Q: This site poses a chemical problem. Much of it is helix surface lined with small alanines, which offer little to grip, and around them sit charged side chains of both signs. A binder has to fit closely against the flat parts and still answer the charges. Which protein is this, and what is set against it?

A: The target is heat shock protein 15 from Cardiobacteriaceae, possibly just one domain of it. The binder is a 94-residue minibinder that meets it with two long helices. Structures and binding effects alike are computed here: sensible estimates from a model, not laboratory results.

Q: These are the two sequences, each numbered from its first residue.
Target: MSDHDSVRLDQWLWAARFYKTRALAKAAIENGQVLVNDQRAKPARTLKPGDRLHIDKHGAQIYDLIVEKSEAKRVAAPVAQTYYQETADSIARRSELQAQQRAARELVQYPERRPDKRDRRQIRAFRHGGE
Starting binder: QRRSEAERVIRAAMQKLRAAVARAYQRRMRRLLREFRRAGGDPRERARIRRRARRLTRLYERIMRQLQRDEEQTLARHRRVEALKERFRRSAQQ

The predicted pose of the binder on its target:
């Protein structure tokens, strides 16, 4: 049980709210999306405080963290975040990528006409000193 | 301290992104200026290009405000988690 300091990786990932269900956590582990101390692990792998996790949920959702509490209880998101310490670089990278993706989507909402062949030719001539 | 270092890393990453967006805006504006030059004296085409430039500038300003808010929200979340961890630590000591 949880008071034995023996929490399964799949259960912890669910409890810490990285995945909506234990089944999704198990699938992610089996697909190699979760590393424990830089190694692939089985869903039943026992976690302990100090273990390092790399969690790739694809896109801008990559987490690098250190386990601080071996808890099995799924709690509200602010409390769940106390189960671990995300590295500063991980927080920054994830926030930067999410903001970058949002900015890129906004630029698409106001598209400019793409240059056609004539436009590209004129730009090339300009770049080579031809006016 | 660790708290200060994490906030510095977060701010640096977001500043890097703001600089990249500024460069992208500048590239798009230079392109519009070249189109404006190519239009010669055609007043309808020049007006159309100027309207596009104004819209791009408003979009850029909106994006920059959102990036500032994103940074502030990230820092606020980090601080809240750290404060909550400190409260749990103090409660465990008592």
């Amino acid at each position: 049980m949880s008071d034995h300091d023996s929490v399964r990786l799949d259960q912890w990932l669910w409890a810490a709210r990285f995945y909506k269900t234990r089944a999704l956590a198990k699938a992610a582990i089996e697909n190699g999306q979760v590393l424990v101390n830089d190694q692939r692990a089985k869903p039943a792998r026992t976690l302990k405080p100090g273990d390092r996790l790399h969690i790739d949920k694809h896109g801008a959702q990559i987490y690098d963290l250190i386990v601080e509490k071996s808890e099995a209880k799924r709690v509200a998101a602010p409390v769940a975040q106390t189960y671990y310490q995300e590295t500063a670089d991980s927080i920054a990278r994830r926030s930067e990528l999410q903001a970058q993706q949002r900015a890129a989507r906004e630029l698409v909402q106001y598209p400019e006409r793409r240059p056609d062949k004539r436009d590209r030719r004129q730009i090339r001539a300009f770049r080579h000193g031809g006016e | 301290q660790r708290r200060s270092e994490a906030e510095r890393v977060i701010r640096a990453a977001m500043q890097k992104l703001r600089a990249a967006v500024a460069r992208a805006y500048q590239r798009r504006m230079r392109r519009l200026l070249r189109e404006f030059r190519r239009a010669g004296g055609d007043p309808r085409e020049r007006a159309r290009i100027r309207r596009r430039a104004r819209r791009l500038t408003r979009l850029y300003e909106r994006i920059m405000r959102q990036l500032q808010r994103d940074e502030e929200q990230t820092l606020a979340r980090h601080r809240r988690v750290e404060a909550l961890k400190e409260r749990f630590r103090r409660s465990a000591q008592q």
Trial 1 makes one substitution, R77N, in the binder's helix 2. R77 has no lasting contact with the target. If R77N were the only difference from the current lead, would predicted binding remain the same?

A: No, it would be expected to increase. N77 hydrogen-bonds to the target's Q81, and the binder's unchanged R80 now rests against the target's P78. A likely reason is that a short polar amide suits a polar glutamine better than a long arginine that found no partner. R77N is carried forward.

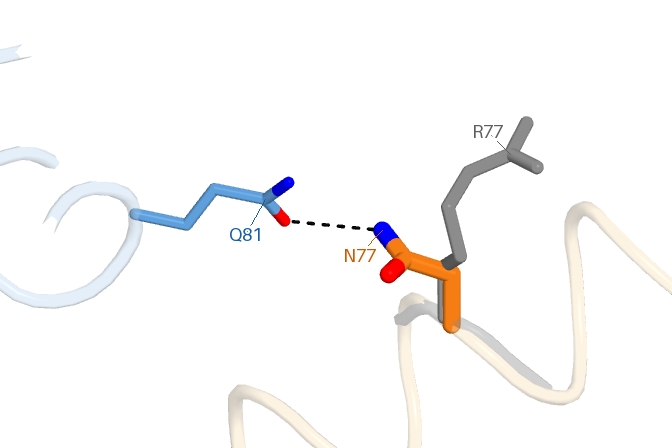
Close-up of R77N with the target's Q81; the old side chain is gray, the new one orange and the target's residues blue. In every panel, a dashed line is a polar contact in that particular model; the discussion ignores those that don't recur across predictions.

Q: Trial 2 pairs Q26I in helix 1 with V81L in helix 2. Q26 only grazes the target's I123, while V81 lies against the target's Q81. Does the pair affect how the binder is predicted to bind?

A: It seems to: predicted binding weakens greatly. I26 does gain contact with the target's P115, R120 and I123, and L81 stays on Q81. But the binder shifts, and N77 loses its hydrogen bond to Q81 while I63 loses its contact with the target's E106. Perhaps the new greasy contact is bought at the expense of better ones. The two substitutions can't be separated, and the current lead stays.

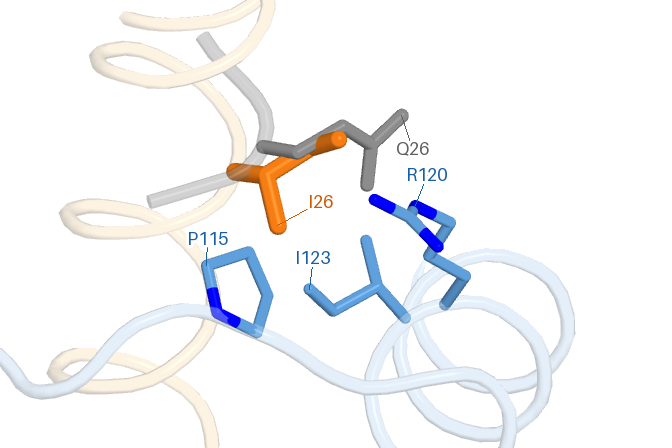
Close-up of Q26I with the target's P115, R120 and I123.

Q: Trial 3 is R30P in helix 1 with L56M in helix 2. R30 lies along the target's R113, P115, D119 and I123, and L56 touches the target's Y110. Is this pair predicted to be favourable or unfavourable?

A: Unfavourable, by prediction. P30 keeps P115 and D119 but loses R113 and I123, while M56 stays on Y110. Proline tends to disrupt a helix, which may be the trouble, though L56M came along with it. The current lead is unchanged.

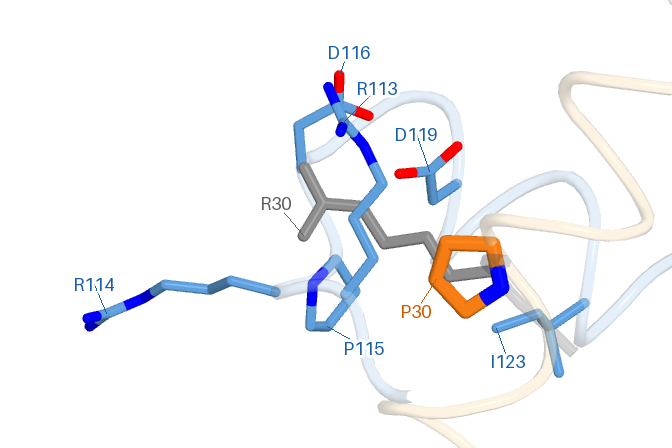
Close-up of R30P with the target's R113, R114, P115, D116, D119 and I123.

Q: Trial 4 combines V9I and A24V, both in helix 1. V9 sits on the target's A88, and A24 makes only slight contact with the target's L107. Does this pair reduce how well the binder is predicted to hold on?

A: No, the predicted hold becomes firmer. I9 reaches both A88 and the target's D89, while V24 still just brushes L107. The binder shifts: R55 gains the target's Y110, while M29 and R30 lose contacts around the target's I123 and F126. The slightly larger isoleucine may cover the alanine surface better, but neither substitution was tried alone. Both are carried forward, so the current lead now has I9, V24 and N77.

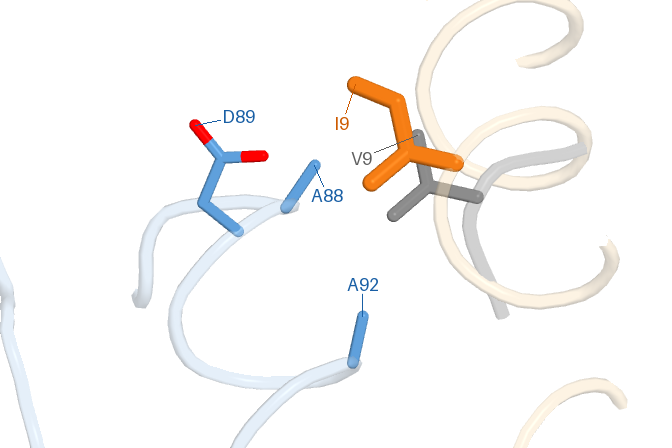
Close-up of V9I with the target's A88, D89 and A92.

Q: Trial 5 makes K16R in helix 1 and F88E in helix 2. K16 forms a salt bridge with the target's E96, and F88 rests on the target's V79 and T82. In which direction does predicted affinity shift?

A: Neither direction; predicted affinity is about unchanged. R16 keeps the salt bridge to E96. E88 gives up the greasy contact but pairs with the target's K69, and one interaction may roughly pay for the other. With no gain, the current lead stays.

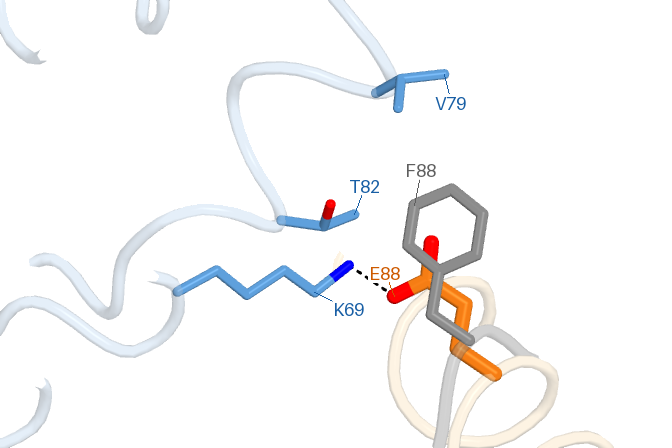
Close-up of F88E with the target's K69, V79 and T82.

Q: Trial 6 joins R52F and K85T, both in helix 2. R52 hardly meets the target's R113. K85 is busy: a salt bridge with the target's E68, contact with T82, and hydrogen bonds to Q85 and to the backbone of Y84. If these were the only differences, would predicted binding remain the same?

A: No, it would be expected to decrease, and by a large margin. T85 retains only contact with E68. F52 does gain R113 and a hydrogen bond from its own backbone to the target's Y110, and the binder's R89 takes up a salt bridge with E68. N77 loses Q81, however. Threonine is short and uncharged, so it probably can't do lysine's several jobs, though R52F may share the blame. The current lead stays.

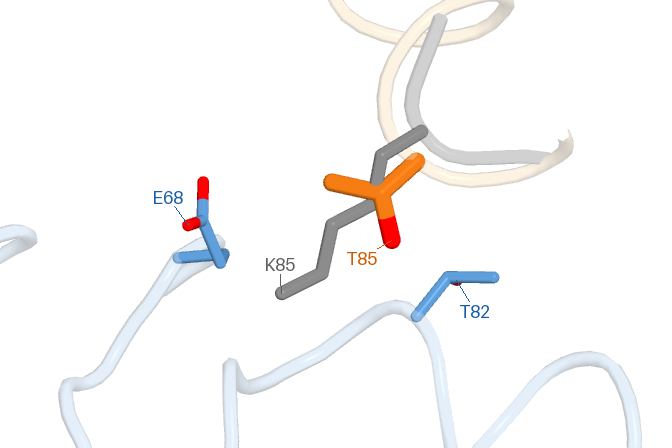
Close-up of K85T with the target's E68 and T82.

Q: Trial 7 is M14K with K16H, both in helix 1. M14 lies near the target's S95, E96 and A99 with little real contact, and K16 holds its salt bridge to E96. Does the pair affect predicted binding?

A: It seems to: predicted binding weakens greatly. The model no longer places the binder reliably, so there are no new contacts to interpret. Histidine is a weaker positive partner for E96 than lysine, and M14K adds a charge near alanine; either could matter. The current lead stays.

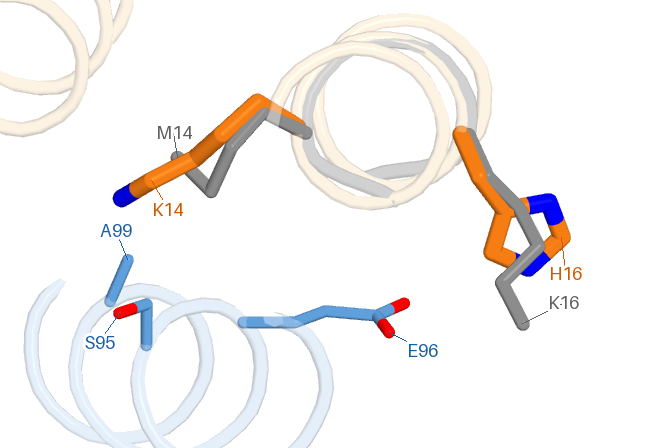
Close-up of M14K and K16H with the target's S95, E96 and A99.

Q: Trial 8 sets A6V in helix 1 beside K85Q in helix 2. A6 comes only marginally near the target's A88, and K85 has the contacts already described. Favourable or unfavourable?

A: Strongly unfavourable, by prediction. V6 settles on A88, and Q85 keeps T82 and the bond to the backbone of Y84, adding one to the backbone of Q81. What it lacks is the salt bridge to E68, since glutamine carries no charge. That loss is a plausible cause, but the binder also shifts, R28, R55 and N77 lose contacts, and A6V is a second change. The current lead stays.

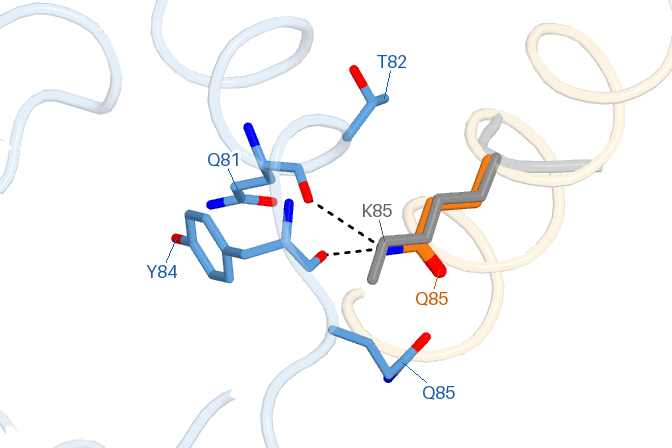
Close-up of K85Q with the target's Q81, T82, Y84 and Q85.

Q: Trial 9 is A6L in helix 1 with R62Y in helix 2. A6 is still marginal at A88; R62 forms a salt bridge with the target's E106. Does the pair reduce the predicted hold?

A: Yes, the predicted hold is much reduced. Neither L6 nor Y62 keeps a lasting contact, and I10, A13 and R28 each lose one as the binder shifts. Tyrosine has no positive charge to offer E106, which may be part of it, but A6L isn't ruled out. The current lead stays.

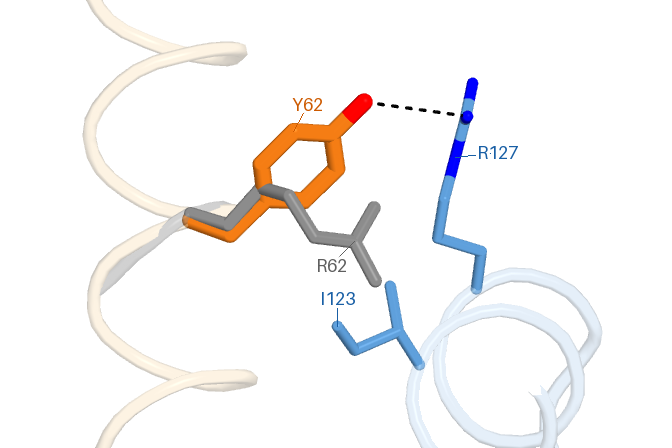
Close-up of R62Y with the target's I123 and R127.

Q: Trial 10 returns to that position with R62D, alongside V81I, both in helix 2. R62 pairs with E106, and V81 rests on Q81. Which way does predicted affinity shift?

A: Downward; affinity is expected to drop. D62 has no steady contact, I81 stays on Q81, and N77 loses its hydrogen bond there. An aspartate facing a glutamate would be repelled rather than attracted, a likely reason, though the pair was tested together. The current lead stays.

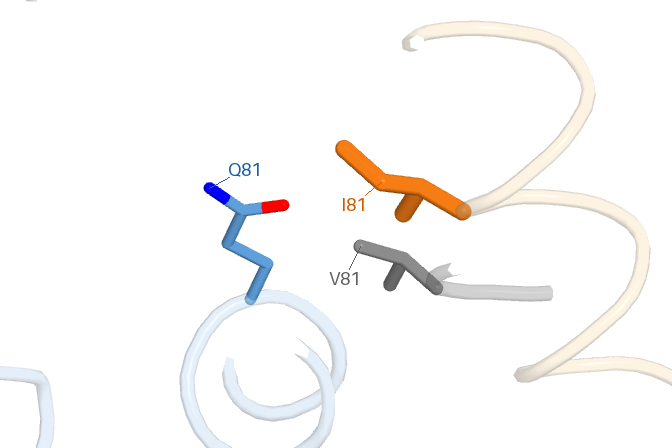
Close-up of V81I with the target's Q81.

Q: Trial 11 is a single substitution, L17A, in helix 1. L17 covers the target's E96, A99 and Q100. Would predicted binding remain the same?

A: No, it would be expected to decrease. A17 reaches only E96. The binder shifts, and although M14, K16 and V21 gain contacts, I10, A13 and Q66 lose theirs. The smaller side chain probably leaves a gap that leucine filled. The current lead stays.

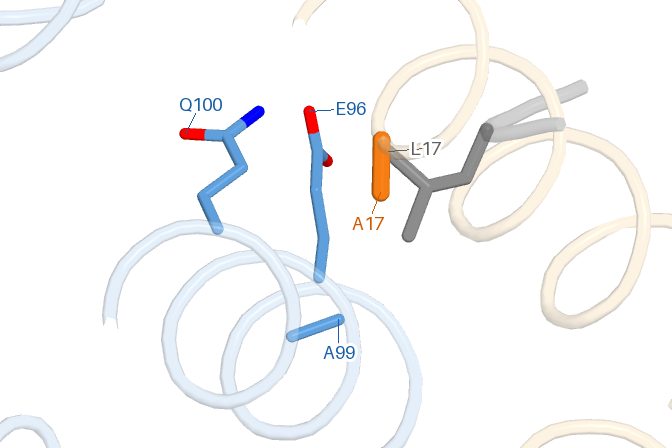
Close-up of L17A with the target's E96, A99 and Q100.

Q: Trial 12 makes A13K and R28K in helix 1. A13 nestles against the target's A92 and E96, and R28's side chain hydrogen-bonds to the backbone of L107. Does the pair affect predicted binding?

A: It seems to: predicted binding weakens. K13 still touches A92 and E96, and K28 bonds to the backbone of Y110 and forms a salt bridge with the target's E112. R55 loses Y110, though. The contacts don't fully explain the result; a long lysine at 13 may crowd a close-fitting spot. The current lead stays.

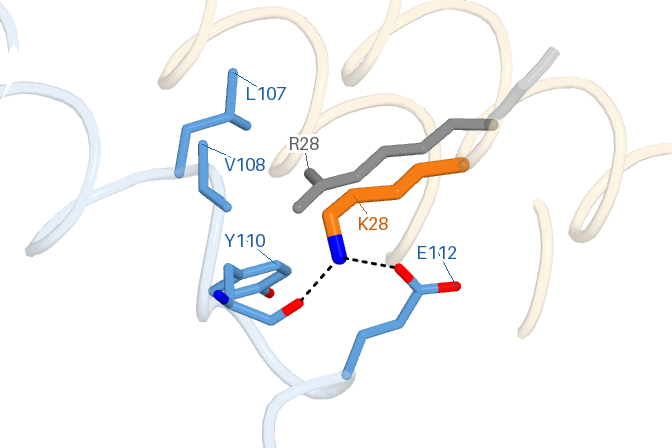
Close-up of R28K with the target's L107, V108, Y110 and E112.

Q: Trial 13 is F88L alone, in helix 2. F88 rests on V79 and T82. Favourable or unfavourable?

A: Neither; it looks about neutral in the prediction. L88 keeps T82 and loses V79. Leucine is still greasy, which may be enough at this spot. The current lead stays.

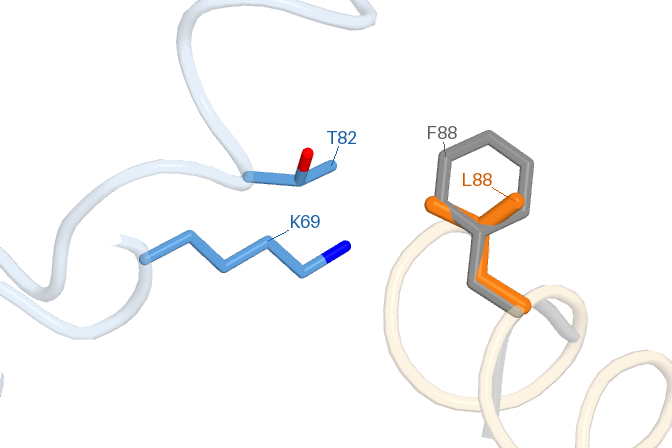
Close-up of F88L with the target's K69 and T82.

Q: Trial 14 tests A13L alone, in helix 1, where A13 touches A92 and E96. Does it reduce the predicted hold?

A: Yes, the predicted hold is reduced, even though contacts increase: L13 adds the target's R93, A6 meets A88 and M14 meets A99. Contacts alone don't explain this. Extra bulk where the helices lie close is a reasonable suspicion. The current lead stays.

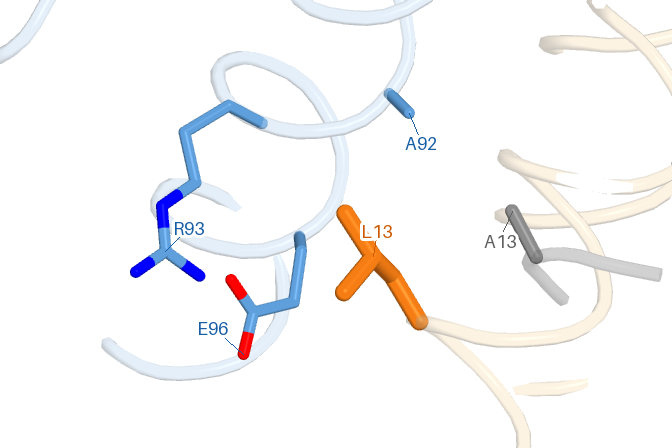
Close-up of A13L with the target's A92, R93 and E96.

Q: Trial 15 tests M14K without K16H. M14 is still only loosely near S95, E96 and A99. Which way does predicted affinity shift?

A: Downward, and sharply, by prediction. K14 gains a hydrogen bond to S95, yet the binder shifts and I10, A13 and Q66 lose contacts. Placing a charge beside alanines is probably costly. So M14K is harmful in the model even with K16 intact. The current lead stays.

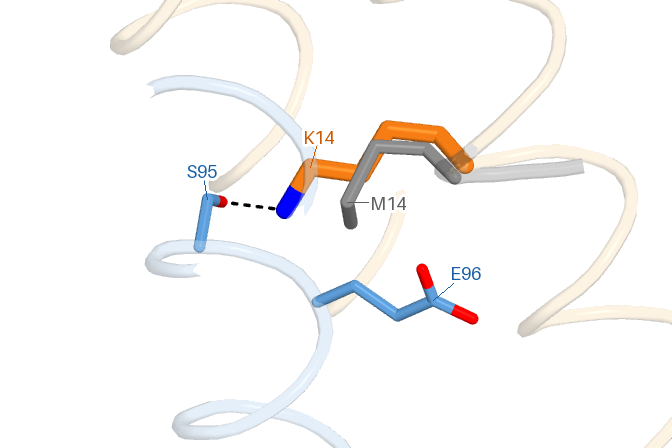
Close-up of M14K with the target's S95 and E96.

Q: Trial 16 pairs R28Q in helix 1 with I63A in helix 2. R28 bonds to the backbone of L107; I63 covers the target's A103, E106 and L107. Would predicted binding remain the same?

A: No, it would be expected to decrease greatly. Q28 merely skims Y110, A63 has little left but a brush with E106, and L59 loses L107. Both side chains became shorter, so lost reach and lost greasy surface are likely reasons, in unknown shares. The current lead stays.

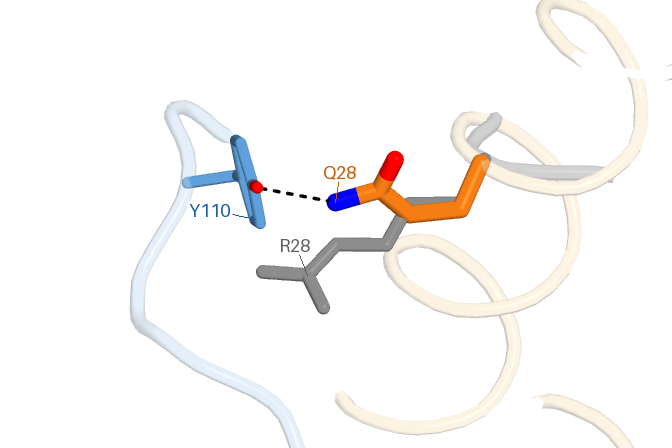
Close-up of R28Q with the target's Y110.

Q: Which design stands at the end, then?

A: The one carrying V9I, A24V and R77N, predicted to bind far better than the starting binder.
Final binder: QRRSEAERIIRAAMQKLRAAVARVYQRRMRRLLREFRRAGGDPRERARIRRRARRLTRLYERIMRQLQRDEEQTLANHRRVEALKERFRRSAQQ

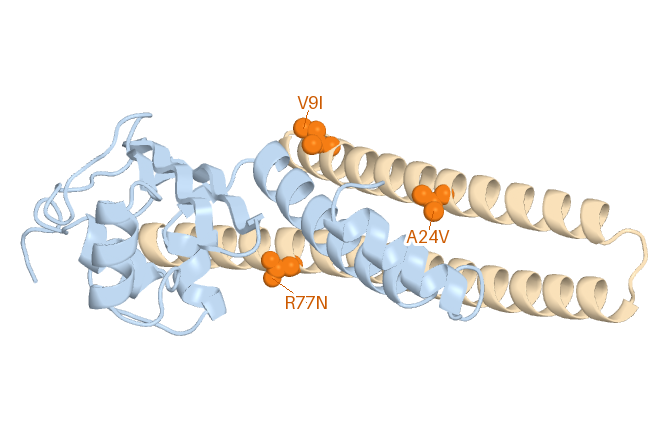
The whole final complex, with the target pale blue, the binder pale orange and the side chains that differ from the start shown as orange spheres.

Q: What does this target want from a binder?

A: The predictions favor greasy side chains over the alanine-rich helices: I9 on A88 and D89, I10 on I91 and A92, L17 on E96, A99 and Q100, and L59 and I63 around L107. Of these, only L17 was tested alone, and trimming it hurt. A13 should stay small, since leucine there is predicted to hurt by itself. Position 14 should not become lysine.

Around that core, charges need matching. Keep a positive side chain at 16 for E96, where arginine seems to serve as well as lysine. Keep R62 for E106 and K85 for E68; every replacement tried at either lost ground, though always alongside another change. R28 also looks worth keeping, with the same doubt. A short polar N77 suits Q81, whereas position 88 is forgiving, accepting phenylalanine, leucine or, beside K16R, glutamate.

Avoid trading these matched charges for neutral or opposite ones, and be wary of proline within a helix. Above all, don't just count contacts: several substitutions gained some and were still predicted to bind worse.